User: The target is a DUF2019 domain-containing protein from Hyphomicrobiales.

Target sequence: MTKRTRYQDAATSELVALFETITTEQCDASWCWQASRYNRLFGQMVAICDELKSRAGDQRLALLPLLQSENVQVRLMAAIQLLALAPDQARSALESVVASGYMPQVADARGMLRALDEGTYVSQ

Starting nanobody, numbered sequentially along the chain: QVQLQESGGGLVQAGGSLRLSCAASGSIFSINKMGWYRQAPGKEREFVAGIFSNGRTKYADSVKGRFTISRDNAKNTVYLQMNSLKPEDTAVYYCAVEVSIPVTSGYFGLLRKLYWGQGTQVTVSS

The predicted pose of the binder on its target:
């Protein structure tokens, strides 16, 4: 039994709210020196995105409003998940994270943009 | 892979100073935080000092006011200035660096991984 099984019954709006909560907690984990907590929250985010992706029309598109979140970790994680579906908007969101000055997220976003430009990351 | 190059350890008299350095190199996606731990003979490894990529610092109570951590983001290097050294500061000091690792199988995203240096001996004589 995995957490992914529990997400099958949730509405898309509930999964988007959970995504936002989980990625907000990742921001806190990063500030609190909690790498293990950060990685556990990453696993939960992936399970939510797996469920959204499996839904008709790839319902990760429901994450689009989160590209405007005040929380830079929420924007970063949503942008990564939306690269295949809304590449221009996702890339603009990554650039906005770079511009924010929040250093862990800035470095992550720069690394992602570099990987995209170099072709070492292919979005799905 | 990330390689850590530590330097600056040695023997010093009580009341003296040492400055430790640790440079991170290799294939680095991003660095989140850098820091120092230490391990005295017969004791568990303990946190000494850490610094976030945004400059926020944290210190163990036993070193506050005597040790200062800093970093040079352009060089991916962390420094530990150790002043007013005491014999109880004698230990092997380990650099620790937390980086982000892209996940390339299954789902794309970023995980955190902690790398350790091989350690540098600091000995404070009375």
């Amino acid at each position: 039994m995995t957490k992914r099984t529990r997400y099958q019954d949730a509405a898309t709006s509930e999964l988007v709210a959970l995504f936002e909560t989980i990625t907000t907690e990742q921001c806190d984990a990063s500030w609190c020196w909690q790498a293990s907590r950060y990685n556990r929250l990453f696993g939960q985010m992936v399970a939510i995105c797996d469920e959204l992706k499996s839904r008709a029309g790839d319902q990760r598109l429901a994450l689009l409003p989160l590209l405007q979140s005040e929380n830079v970790q929420v924007r970063l994680m949503a942008a990564i998940q939306l690269l295949a579906l809304a590449p221009d908007q996702a890339r603009s969101a990554l650039e906005s994270v770079v511009a924010s000055g929040y250093m862990p997220q800035v470095a992550d976003a720069r690394g992602m943009l570099r990987a995209l430009d170099e072709g070492t990351y292919v979005s799905q | 892979q990330v390689q850590l190059q530590e330097s600056g350890g040695g023997l010093v008299q009580a009341g003296g100073s040492l400055r430790l350095s640790c440079a991170a190199s290799g294939s680095i996606f991003s660095i989140n935080k850098m820091g120092w731990y230490r391990q005295a003979p017969g004791k568990e490894r303990e946190f000494v000092a850490g610094i976030f990529s945004n400059g926020r610092t944290k210190y163990a109570d036993s070193v506050k006011g005597r040790f200062t951590i800093s970093r040079d983001n352009a060089k991916n290097t962390v420094y530990l200035q150790m002043n007013s050294l005491k014999p109880e500061d004698t230990a092997v000091y380990y650099c620790a660096v937390e980086v982000s690792i892209p996940v390339t199988s299954g789902y794309f995203g970023l995980l955190r991984k902690l790398y350790w240096g091989q350690g540098t001996q600091v000995t404070v004589s009375s």

Every structure and binding effect here is computed, not measured.

The first round is Ser100Gln, in CDR3, where serine hydrogen-bonds to target Asp108. True or false: the variant is predicted to bind less tightly than the starting design.

Advisor: True, predicted binding weakens. Glutamine keeps that bond, but the pose shifts and binder Phe29 and Ser30 lose contacts. The longer side chain may not fit the same spacing.

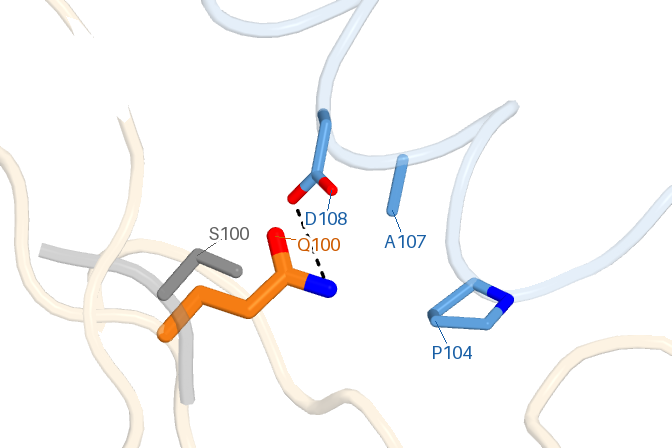
Ser100Gln, old side chain gray and new orange, with target Pro104, Ala107 and Asp108 in blue. Throughout, dashed lines are the polar contacts of just the one model drawn; some don't hold up in repeat predictions, and the text doesn't count them.

User: CDR3's Leu110 rests against target Asp108. Does Leu110Ser improve complementarity?

Advisor: Yes, modelled binding improves, making this the working design. Serine only grazes target Tyr38 and Phe42. The nanobody shifts, trading its Phe29 contacts for others with target Trp31, Trp33 and Tyr102, which may explain the gain.

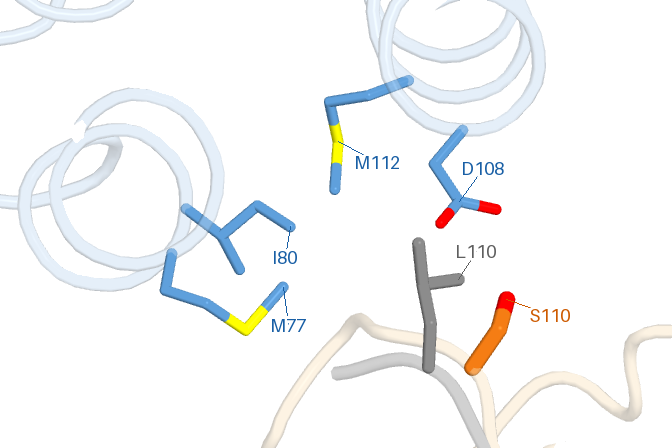
Leu110Ser, with target Met77, Ile80, Asp108 and Met112.

User: CDR3's Glu98 just brushes target Ala35. Is the Glu98Asn variant a stronger binder?

Advisor: No, it is predicted to be far weaker. Asparagine skims target Trp33 and Ala35, and binder Leu114 loses contact with that alanine. These small changes hardly explain the drop.

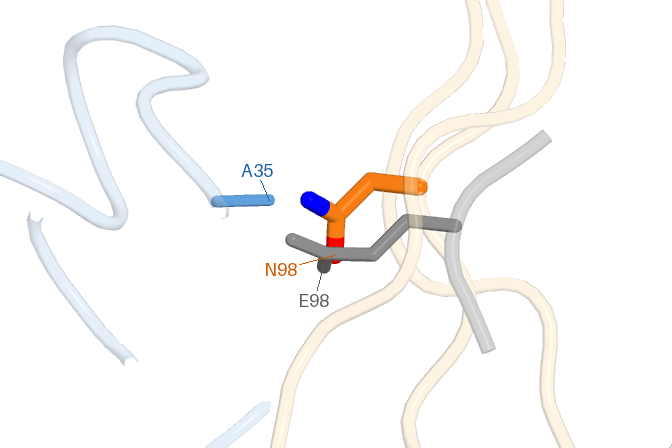
Glu98Asn, with target Ala35.

User: Binder Ser110 scarcely reaches target Tyr38 and Phe42. True or false: the Ser110Tyr variant should bind less tightly than the working design.

Advisor: False; it is predicted to bind more tightly and is carried forward. Tyrosine lies against target Asp108, and binder Arg112 reaches target Pro104. A ring with a polar tip may fill this site better than serine or leucine.

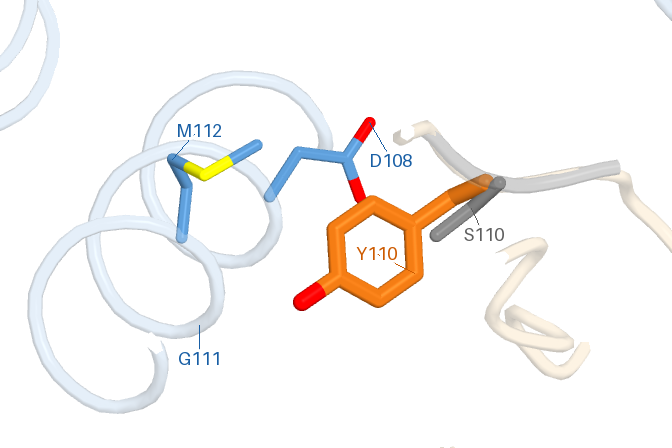
Ser110Tyr, with target Asp108, Gly111 and Met112.

User: Binder Glu98 still only grazes target Ala35. Does Glu98Asn improve complementarity in this background?

Advisor: No, computed binding again worsens sharply. Asparagine makes only faint contact with target Trp33. Glutamate may matter for its charge or for loop shape, though the contacts cannot say.

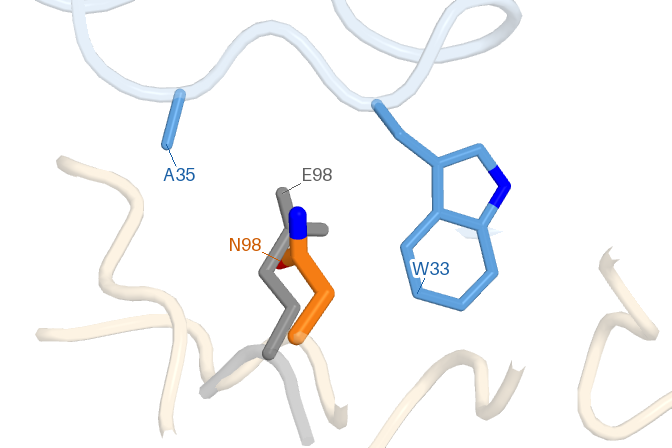
Glu98Asn, with target Trp33 and Ala35.

User: CDR3's Arg112 contacts target Ala35, Tyr38 and Pro104. It also hydrogen-bonds to Tyr38, forms a salt bridge with Asp108 and bonds through its backbone to Asn39. Is the Arg112Pro variant stronger?

Advisor: No, far weaker in the prediction. Of those interactions, proline keeps only the packing against target Ala35 and Tyr38. Its missing amide hydrogen probably costs the backbone bond, and its ring may strain the loop.

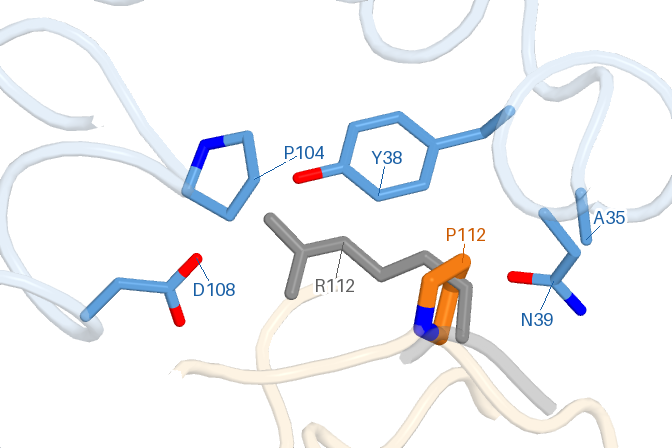
Arg112Pro, with target Ala35, Tyr38, Asn39, Pro104 and Asp108.

User: CDR1's Lys33 leans on target Trp33 and hydrogen-bonds to the backbone of target Ser30. True or false: Lys33Gly loosens predicted binding.

Advisor: False; predicted binding is far tighter, and the substitution joins the working design. Glycine hardly meets target Trp33, but binder Phe52 and Lys58 now pack against that ring in place of binder Tyr37. Removing the side chain probably lets the tryptophan settle in.

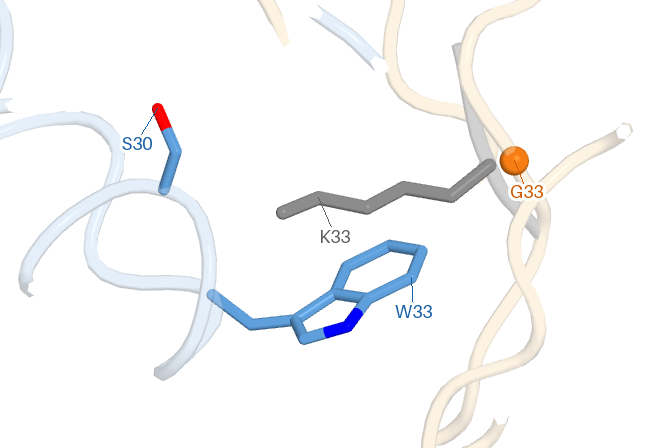
Lys33Gly, with target Ser30 and Trp33.

User: CDR3's Phe108 sits against target Met112 and Tyr121. Does Phe108Met improve complementarity?

Advisor: No, modelled binding is essentially unchanged, so phenylalanine stays. Methionine touches the same pair, suggesting that hydrophobic bulk is enough here.

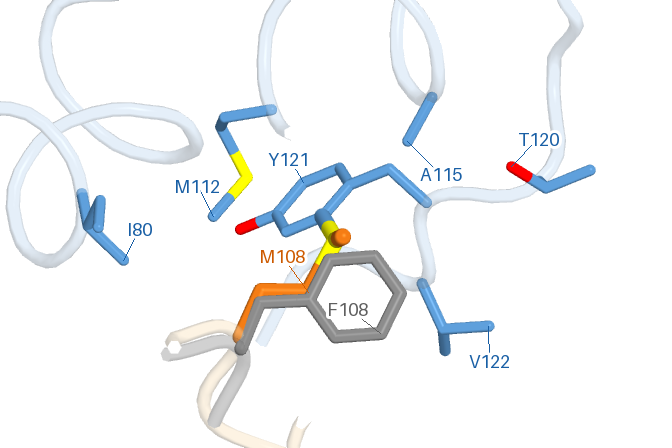
Phe108Met, with target Ile80, Met112, Ala115 and Tyr121.

User: Binder Arg112 still engages target Ala35, Tyr38, Asn39, Pro104 and Asp108. Is the Arg112Gly variant a stronger binder?

Advisor: No, it is expected to be far weaker. No reliable pose emerges, so its contacts are unknown. Glycine plausibly sacrifices packing and makes the loop too flexible.

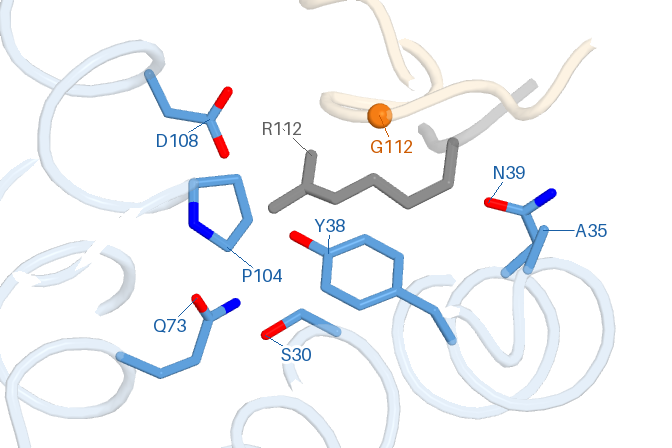
Arg112Gly, with target Ala35, Tyr38, Asn39, Pro104 and Asp108.

User: CDR1's Asn32 touches target Pro104. True or false: the Asn32Tyr variant should bind less tightly than the working design.

Advisor: True, computed binding is weaker. Tyrosine meets the same proline and adds no new partner. The contacts leave the loss unexplained.

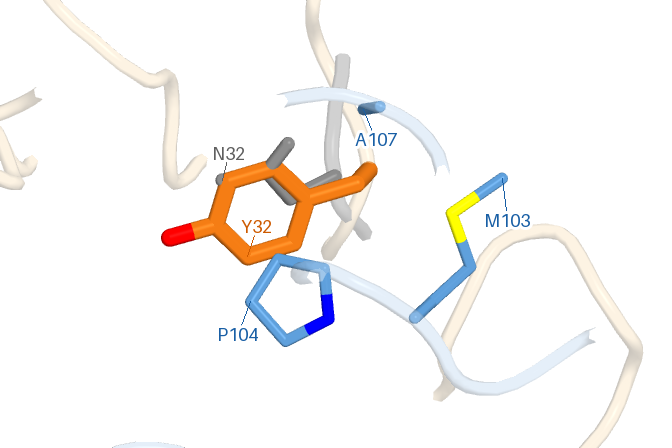
Asn32Tyr, with target Met103, Pro104 and Ala107.

User: Binder Gly33 makes minimal contact with target Trp33. Does Gly33Ile improve complementarity?

Advisor: No, predicted binding worsens. Isoleucine and several neighbours pack against the tryptophan, but binder Phe52 loses contact with it and binder Tyr37 loses a hydrogen bond to its backbone. Bulk here seems to disturb a better arrangement.

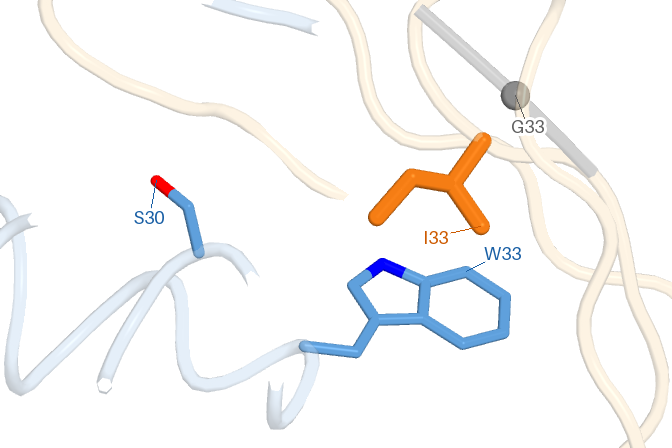
Gly33Ile, with target Ser30 and Trp33.

User: CDR1's Gly35 also just skims target Trp33. Is the Gly35Ser variant stronger?

Advisor: No, it is modelled as weaker. Serine likewise grazes the tryptophan, while binder Tyr110 loses a hydrogen bond to the backbone of target Met112. Even a small side chain may nudge CDR3 out of place.

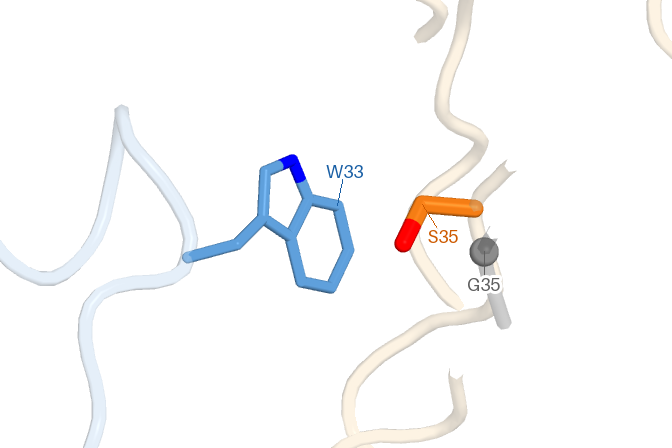
Gly35Ser, with target Trp33.

User: CDR3's Tyr107 lies against target Val46 and Gln81. True or false: Tyr107Phe weakens predicted binding.

Advisor: False; predicted binding is roughly equal, and tyrosine stays. Phenylalanine keeps both contacts and adds target Cys49, Asp50 and Lys53. The hydroxyl appears dispensable.

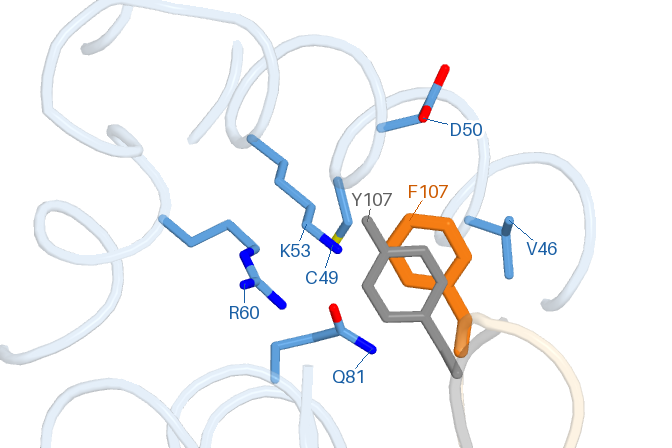
Tyr107Phe, with target Val46, Cys49, Asp50, Lys53 and Gln81.

User: Binder Ser100 still hydrogen-bonds to target Asp108. Does Ser100Asp improve complementarity?

Advisor: No, computed binding is much worse. The hydrogen bond gives way to two negative charges close together, which probably repel. Binder Tyr110 also loses its bond to target Met112.

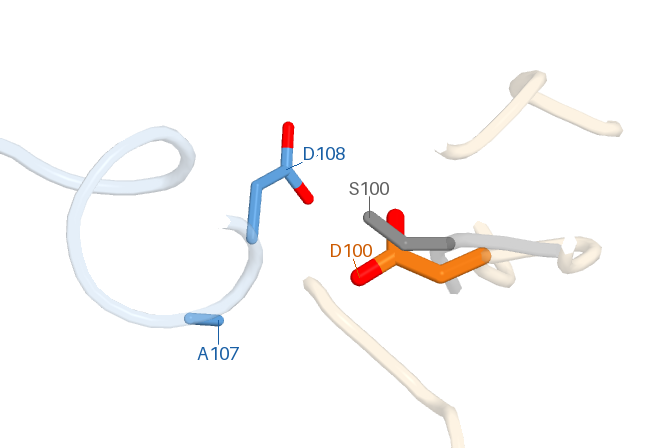
Ser100Asp, with target Ala107 and Asp108.

User: Arg112Leu replaces the binder arginine that contacts target Ala35, Tyr38, Asn39 and Pro104 and pairs with Asp108. Is this variant stronger?

Advisor: No, it is predicted to be about equivalent, so arginine stays. Leucine loses the salt bridge but keeps the packing against target Ala35 and Tyr38 and the backbone bond to Asn39. These seem to matter more than charge, although new bonds from binder Tyr107 to the target backbone may compensate.

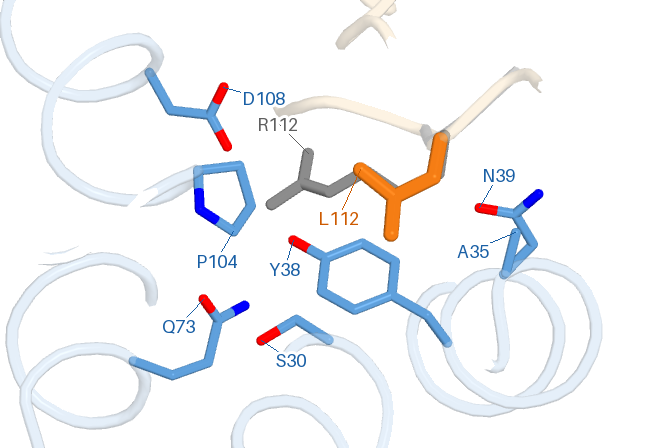
Arg112Leu, with target Ala35, Tyr38, Asn39, Pro104 and Asp108.

User: Binder Tyr107 still rests on target Val46 and Gln81. True or false: the Tyr107Asn variant should bind less tightly.

Advisor: False; modelled binding is about the same, and the working design is unchanged. Asparagine touches target Val46 and hydrogen-bonds to Asp50, perhaps offsetting the lost ring.

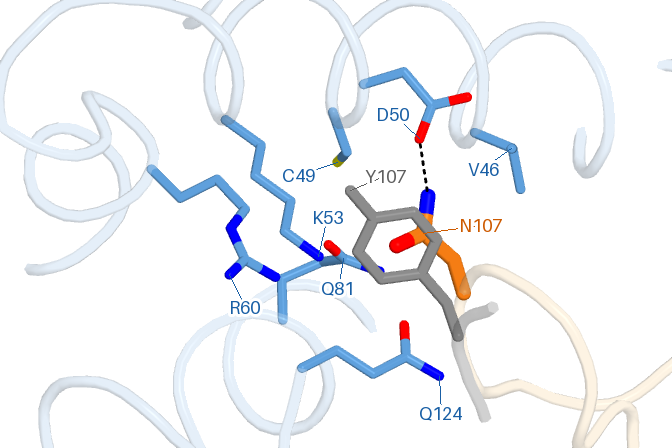
Tyr107Asn, with target Val46, Asp50 and Gln81.

User: Which design is best overall, and what does this target want from a binder?

Advisor: The best is Lys33Gly+Leu110Tyr, predicted to bind far better than the start, with a confidently modelled interface.

Its sequence: QVQLQESGGGLVQAGGSLRLSCAASGSIFSINGMGWYRQAPGKEREFVAGIFSNGRTKYADSVKGRFTISRDNAKNTVYLQMNSLKPEDTAVYYCAVEVSIPVTSGYFGYLRKLYWGQGTQVTVSS

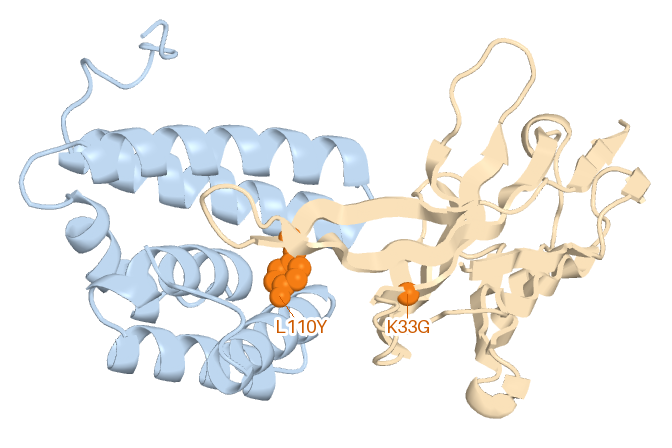
The final complex, target pale blue and binder pale orange, with side chains that differ from the start as orange spheres.

The predictions favor leaving room for target Trp33. With glycine at binder positions 33 and 35, binder Phe47, Phe52 and Lys58 pack around that tryptophan, and binder Tyr37 bonds to its backbone.

Near target Asp108, they favor a small, neutral hydrogen-bonding residue, serine, at binder position 100, and tyrosine at 110, which also reaches target Gly111 and Met112. Binder position 112 appears to need a residue that packs against target Ala35 and Tyr38 while preserving the backbone bond to Asn39, as arginine and leucine do. Binder position 108 accepts phenylalanine or methionine, and 107 tolerates tyrosine, phenylalanine or asparagine.

In the binder, the predictions argue against extra length or negative charge at 100, proline or glycine at 112, added bulk at 32, 33 or 35, and asparagine in place of Glu98, however little that glutamate touches the target.